# A minibinder for a lipocalin-like protein, variant by variant

The starting design is a 79-residue minibinder that rests its first helix and the preceding loop against the strands of its target, a lipocalin-like domain-containing protein from the FCB group. Nothing here is tested in an assay: all structures and binding effects are model predictions.

Target: MQTTRIRIVLLCPLFLIGCLAEDPSSFRTVDSLLTGMWTQVNDPTAPPTIDFNPDRTFSSFSSGVPGAAVRDFSGDFWQAGEVIVFRGTGPVEGVRVQFVHFTIQEDPLVLTMAPILPKFVNETIGVEDINGMSESDVESALRRFDGLPIPETALGYSFDYLK

Starting binder: MSGGFRTLPYGFIFMIYALARRAKESLEIRKAPPDHPNADYYPYEVTFRQGGQRYRLFLTEDDARLLRRALELVRRERR

Structure prediction before any mutation:
Amino acid sequence: MQTTRIRIVLLCPLFLIGCLAEDPSSFRTVDSLLTGMWTQVNDPTAPPTIDFNPDRTFSSFSSGVPGAAVRDFSGDFWQAGEVIVFRGTGPVEGVRVQFVHFTIQEDPLVLTMAPILPKFVNETIGVEDINGMSESDVESALRRFDGLPIPETALGYSFDYLK
Amino acid sequence: MSGGFRTLPYGFIFMIYALARRAKESLEIRKAPPDHPNADYYPYEVTFRQGGQRYRLFLTEDDARLLRRALELVRRERR
Repeated sequence: MQTTRIRIVLLCPLFLIGCLAEDPSSFRTVDSLLTGMWTQVNDPTAPPTIDFNPDRTFSSFSSGVPGAAVRDFSGDFWQAGEVIVFRGTGPVEGVRVQFVHFTIQEDPLVLTMAPILPKFVNETIGVEDINGMSESDVESALRRFDGLPIPETALGYSFDYLK
Repeated sequence: MSGGFRTLPYGFIFMIYALARRAKESLEIRKAPPDHPNADYYPYEVTFRQGGQRYRLFLTEDDARLLRRALELVRRERR
């Protein structure tokens, strides 16, 4: 992934100009690394498994539940910069939305995720009822995190995942 | 660990459903101590045992409500 001095320069010359080292955006390379099934490795209780699909859907699974029945959280996800937003449902009715900070280290391939504290999300996007957001609301809100530094004090505990 | 608890990551929604499926019947959601880090955002806690170790997971109000409902659902499905 290319980095630049300004956010727009994040691979701005990537479009149709001779197709030299261009991508759909600086964040699409992370999409290809993110796709696949990840298993949490530092949770002492039993690692949850999260599967990110190329169509921007996700599924999560409880350890020890090989689930033919939908008992796990699943839905759609979006990413911008170092933020993923999950919007999904599970066996309990109601849509849930969660903003998460993430990084991917290569060699070895490690996904690290931490929940973004609700107060920081509310203050950043100006929405109190995060779970009531539609898909378009989520997309608009996520753009406010693109390029936004997130202080460590706004993050919860980090989880590491291996593919 | 000192005090007998290992503190887990804050209210990561994927863990809520996993925890509900592992619970038997004695999982109790309580108000968290007001002096823990980020207590304003995670006012609830749940404690449980796994492999002889006691764990504490801090929860937002919404996650606590979700966990209560998930525990009820799982209990009904086990009948």

The binder's F14 sits among the target's I50, F58, F73 and F86, and its R21 pairs with the target's D72. Its second helix lies along the target's P91 and V92.

Each variant modifies the baseline, the best design so far. Substituted positions are the binder's, and the residues they touch are the target's.

## Variant 1

Do G to L at position 11, F to L at 14, Y to F at 41 and R to G at 78 improve binding? G11's backbone hydrogen-bonds to Q98, F14 occupies the hydrophobic patch, Y41 touches K119, and R78 has no steady partner.

Prediction: They do, and all enter the baseline. L11 keeps the backbone bond, L14 retains most of the patch, and F41 adds P118 and N122. Better nonpolar fit may contribute, but no substitution is isolated.

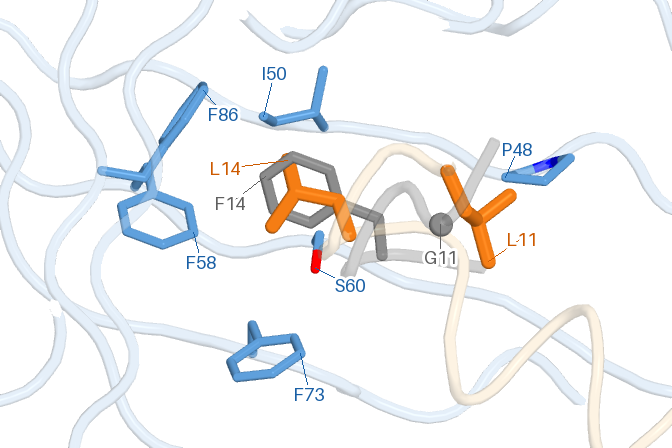
Substitutions at 14 and 11 (old side chains gray, new orange) beside target I50, F58, F73 and F86 (blue). The close-ups each come from a single predicted structure, whose polar contacts are dashed; a bond that most other predictions lack is treated as absent in the text.

## Variant 2

With L to V at position 11, F to V at 12, A to L at 18 and R to Q at 21, would binding stay the same? L11 bonds to Q98, F12 contacts F86, V100 and M113, A18 grazes S62, and R21 engages S62 and D72.

Prediction: No, it would fall sharply. V11 and V12 lose those partners, and neutral Q21 gives up the D72 salt bridge, a plausible contributor.

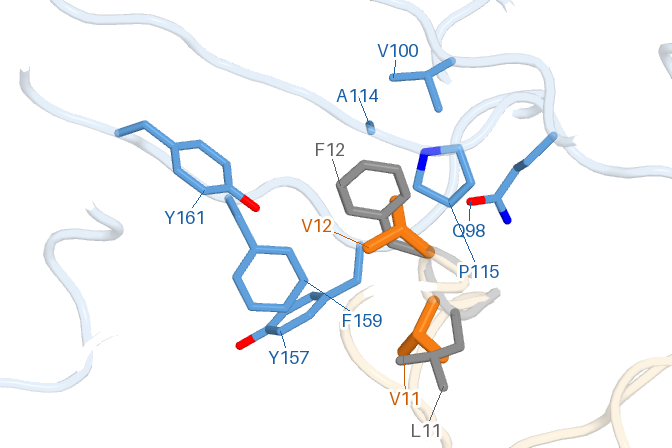
Valines at 12 and 11 near target Q98, V100 and P115.

## Variant 3

Would A to G at position 18 change binding? This first-helix alanine only brushes S62 and D72.

Prediction: Yes, it would weaken. Glycine brushes the same residues, so the cost may come from its flexibility loosening the helix.

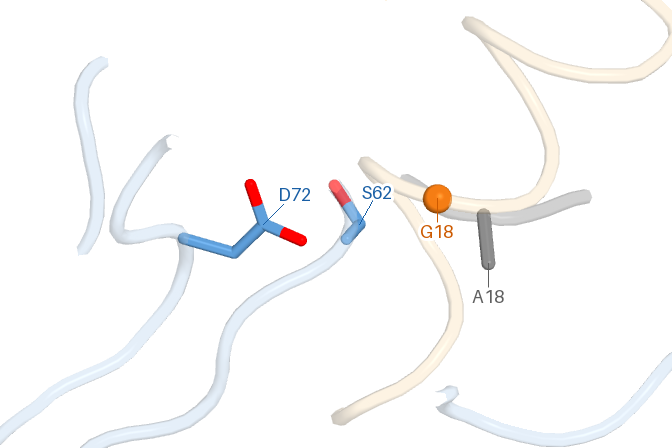
A to G at position 18 near target S62 and D72.

## Variant 4

Only improvements earn a place: do L to R at position 11, F to W at 41, D to E at 62 and R to F at 69 qualify? L11 bonds to Q98, F41 meets P118, D62 lies near like-charged D129, and R69 touches V92.

Prediction: They don't; binding drops steeply. No reliable complex emerges, so contacts cannot explain why.

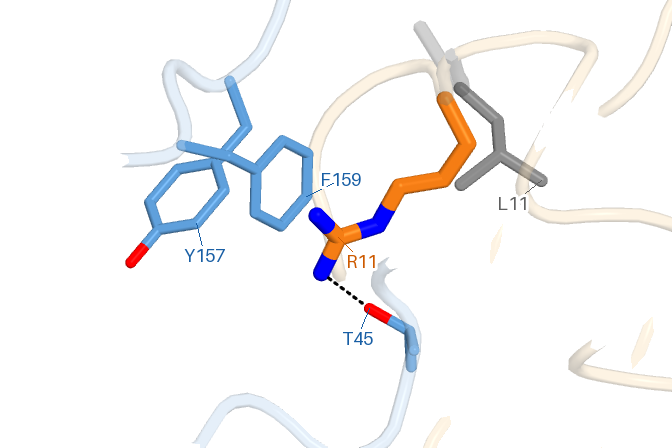
L to R at position 11 near target T45, Y157 and F159.

## Variant 5

If R to T at position 21 were the only difference, would binding hold steady? From the first helix, R21 hydrogen-bonds to S62 and forms a salt bridge with D72.

Prediction: No, it would decrease greatly. T21 finds no steady partner, suggesting that this site needs arginine's reach and charge.

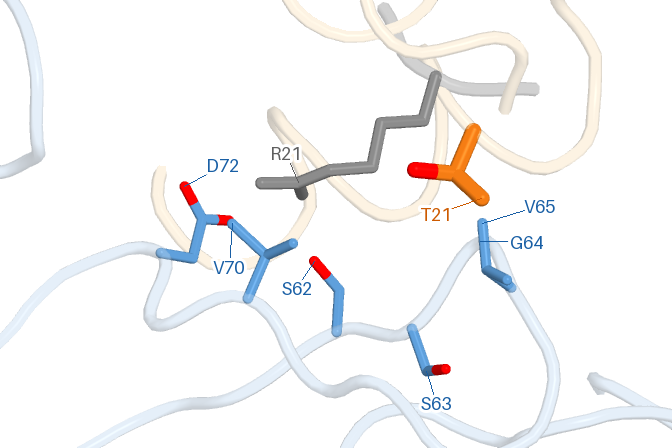
R to T at position 21 beside target S62, G64 and D72.

## Variant 6

Would Y to W at position 10, F to Y at 12, Y to R at 17 and L to T at 66 alter binding? Y10 lies against L117 and P118, F12 against V100, Y17 against F73 and P91, and L66 against V92.

Prediction: Yes, it would be much weaker, with no dependable pose. Added polarity at nonpolar contacts may be responsible.

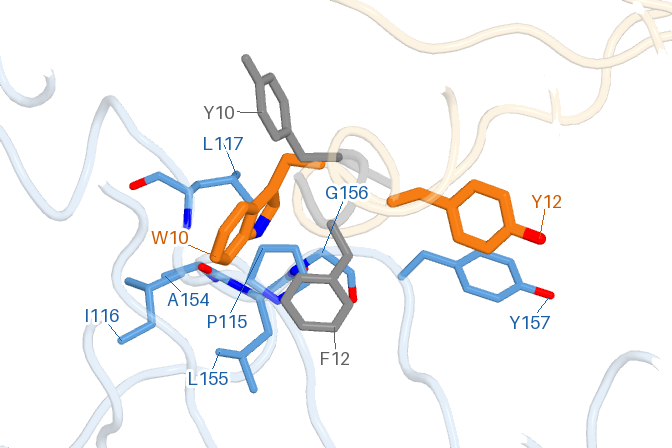
Substitutions at 12 and 10, overlaid on the baseline pose, near target P115, L117 and Y157.

## Variant 7

Do L to V at position 11, F to L at 41, D to R at 63 and L to D at 73 improve binding? L11 bonds to Q98, F41 meets P118, D63 lacks a steady partner, and L73 touches P91.

Prediction: They don't; binding falls heavily and placement is uncertain. Aspartate may suit nonpolar P91 poorly, though any of these could be responsible.

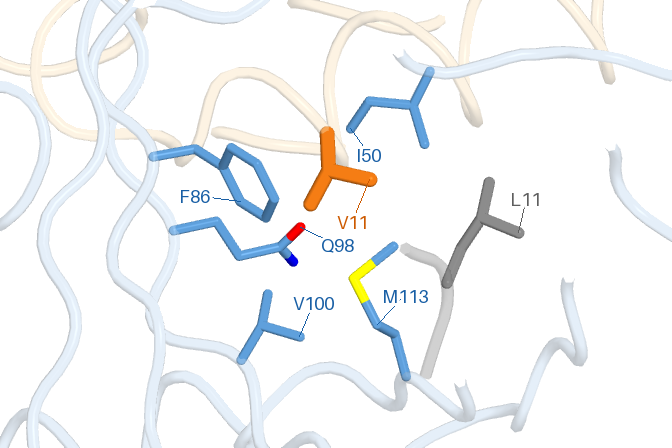
L to V at position 11, overlaid on the baseline pose, near target F86, Q98 and V100.

## Variant 8

With Y to W at position 10, I to V at 13, F to Y at 41 and D to H at 63, would binding stay level? Y10 and F41 flank P118, I13 touches and bonds to Q98, and D63 is unpartnered.

Prediction: No, it would decline sharply. Although the substitutions are mostly conservative, no trustworthy pose remains to explain the loss.

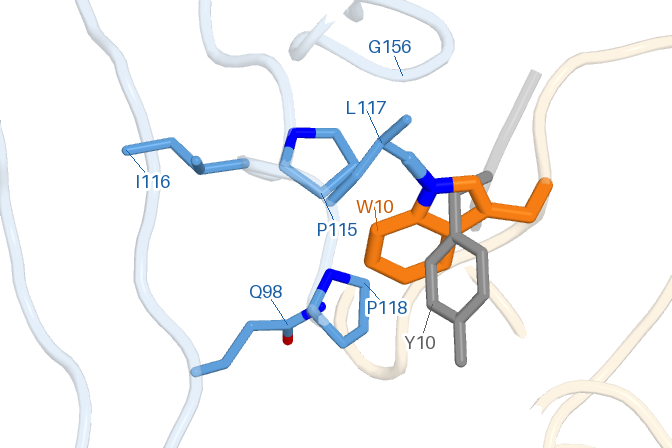
Y to W at position 10 near target P115, L117 and P118.

## Variant 9

Would L to F at position 11, I to T at 13, L to E at 14 and Y to M at 17 affect binding? L11 and I13 bond to Q98, L14 sits among phenylalanines, and Y17 hydrogen-bonds to V92's backbone.

Prediction: Yes, it would weaken greatly, leaving the pose unresolved. Burying glutamate in a hydrophobic patch is one likely penalty.

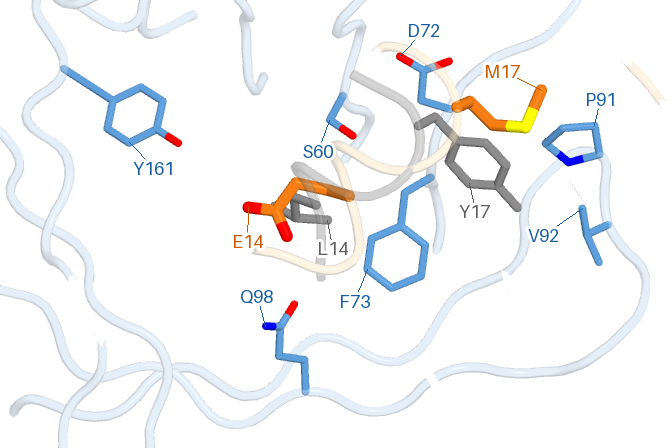
Substitutions at 14 and 17 near target S60, F73, P91 and V92.

## Variant 10

Does R to I at position 22 count as an improvement? This first-helix arginine pairs with D43 and hydrogen-bonds to A46's backbone.

Prediction: It doesn't; binding drops substantially, without a credible pose. Isoleucine can make neither polar interaction, which may be why.

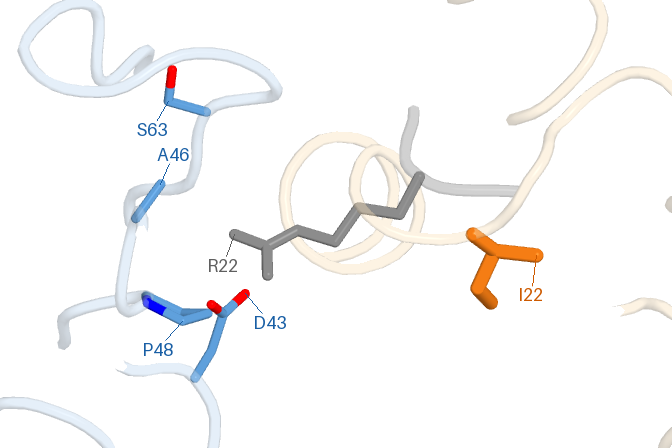
R to I at position 22, overlaid on the baseline pose, near target D43 and A46.

## Variant 11

With only Y to L at position 10, would binding remain the same? This loop tyrosine rests on L117 and P118, and its backbone bonds to Y157.

Prediction: No, it would decrease. Leucine touches P115 through P118 but loses the backbone bond, so tyrosine may position the loop better.

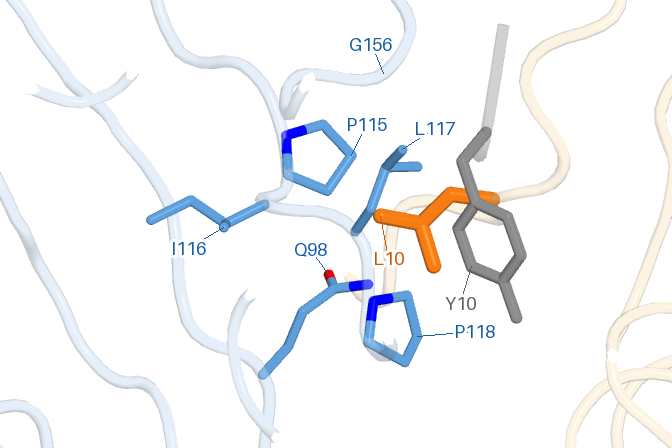
Y to L at position 10 beside target P115, I116, L117 and P118.

## Variant 12

Would Y to W at position 10, L to I at 11, D to S at 63 and L to M at 66 shift binding? Y10 meets L117 and P118, L11 bonds to Q98, D63 is unpartnered, and L66 touches V92 and R96.

Prediction: Yes, strongly downward. W10 and M66 preserve the old contacts, but I11 loses the Q98 bond. Bulk at 10 or branching at 11 may displace the loop.

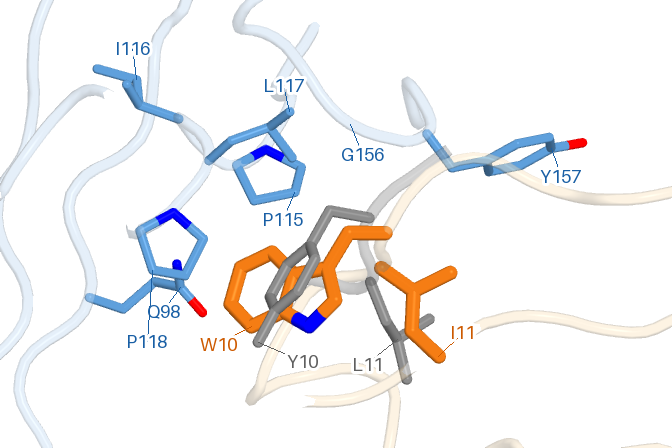
Substitutions at 10 and 11 near target Q98, P115, P118 and Y157.

## Variant 13

Do L to F at position 8 and Y to L at 10 improve binding? In the loop, L8 touches Y157 and Y10 bonds to its backbone.

Prediction: They don't; binding goes down. F8 still touches Y157, while L10 again loses the backbone bond and probably accounts for the decline.

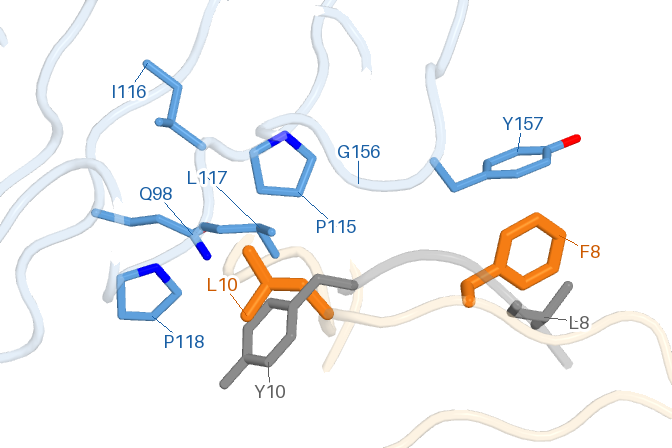
Substitutions at 10 and 8 near target L117, P118 and Y157.

## Variant 14

With T to I at position 60 and D to W at 63, would binding be unchanged? Loop residue T60 touches P118, while D63 in the second helix has no steady partner.

Prediction: No, it would decrease. W63 reaches Q98, but I60 leaves P118 and the binder's Y10 loses its Y157 bond. The added bulk may shift the fit.

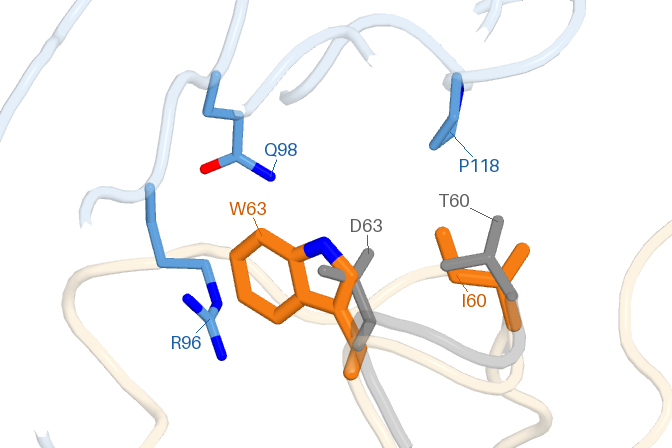
Substitutions at 63 and 60 near target R96, Q98 and P118.

## Variant 15

Would Y to L at position 10, F to H at 12, I to P at 13 and R to F at 21 change binding? Y10 meets P118, F12 meets V100, I13's backbone bonds to Q98, and R21 pairs with D72.

Prediction: Yes, it would be far weaker, with no reliable placement. Proline lacks a backbone hydrogen to donate and phenylalanine cannot form a salt bridge, so both are suspects.

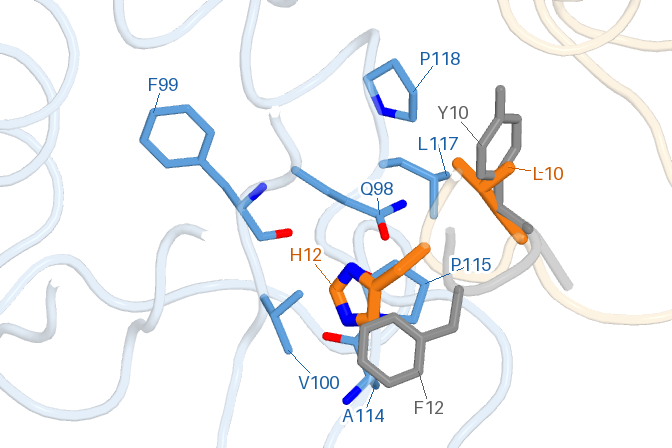
Substitutions at 12 and 10, overlaid on the baseline pose, near target Q98, V100 and P118.

## Variant 16

Does M to Q at position 15 earn a place? This first-helix methionine contacts Q40, P48 and F159.

Prediction: It does; binding rises, and Q15 joins the baseline. Of those partners it keeps only F159, so contacts do not explain the gain. A polar side chain may simply suit this spot.

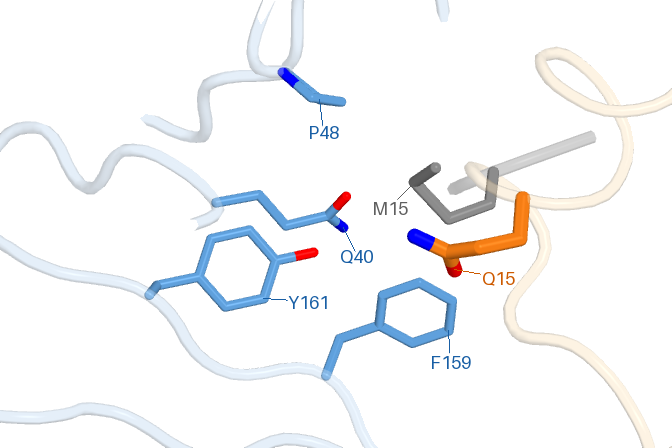
M to Q at position 15 near target Q40, P48 and F159.

## Variant 17

With F to G at position 12 and N to D at 38, would binding stay the same? Both sit in loops, F12 against F86, Q98, V100 and P115, and N38 against K119.

Prediction: No, it would increase, and both are carried forward. D38 forms a salt bridge with K119. G12 makes little contact, but the binder's L14 gains P47, I50 and F86. Either charge pairing or freed space could help.

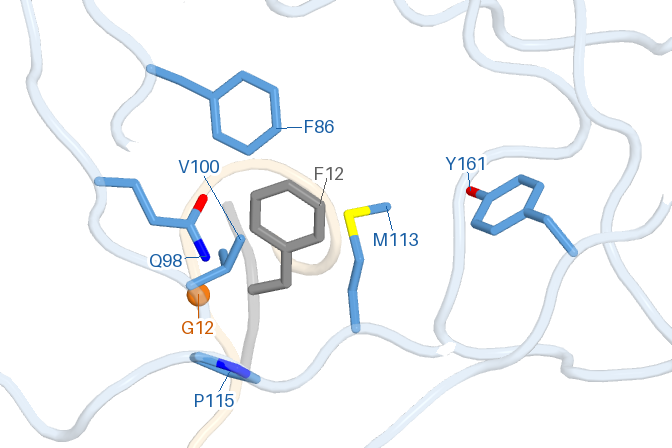
F to G at position 12 near target F86, Q98, V100 and P115.

## Variant 18

Would L to A at position 59 make any difference to binding? This strand residue has no steady target contact.

Prediction: Yes, binding would be much weaker. Alanine is equally unpartnered, yet the binder's L14, A18 and F41 lose contacts. Leucine may support the binder's fold.

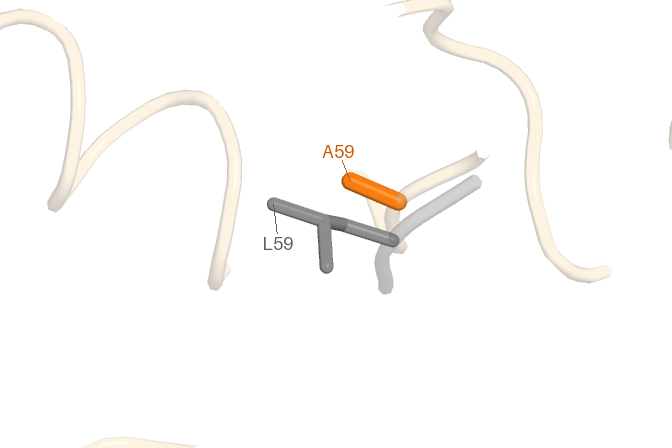
L to A at position 59, with no target residue close enough to draw.

## What the target wants

The best design combines variants 1, 16 and 17. Its interface is confidently modelled, and its predicted binding is far better than the starting design's.

Final binder: MSGGFRTLPYLGILQIYALARRAKESLEIRKAPPDHPDADFYPYEVTFRQGGQRYRLFLTEDDARLLRRALELVRREGR

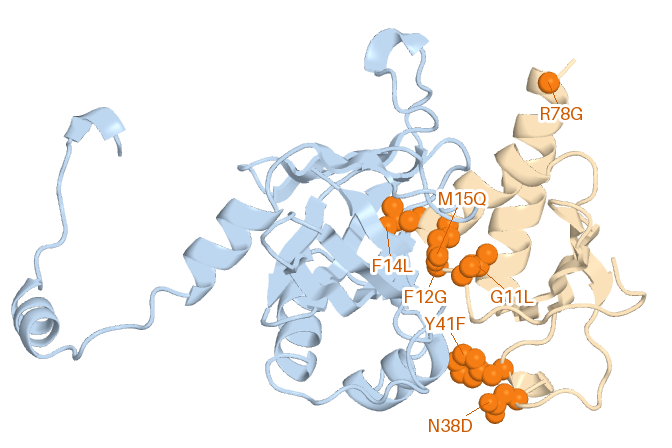
The final complex, target pale blue and binder pale orange, with side chains that differ from the start as orange spheres.

The predictions favor a hydrophobic center on the binder's first helix: I13 and L14 against the target's F73, with backbone bonds to its Q98, and Y17 across its P91 and V92. The binder's L66 and L73 extend that surface.

Single substitutions support the binder's R21, which reaches the target's D72, along with its Y10, Q15, A18, R22 and L59. The binder's L11, G12, L14, D38 and F41 succeed only as parts of groups, with D38 offering a negative charge to the target's K119.

The predictions argue against removing either first-helix arginine, placing glycine at 18, swapping tyrosine for leucine at 10, or shrinking L59. Less certainly, they discourage charge at 14 and proline at 13.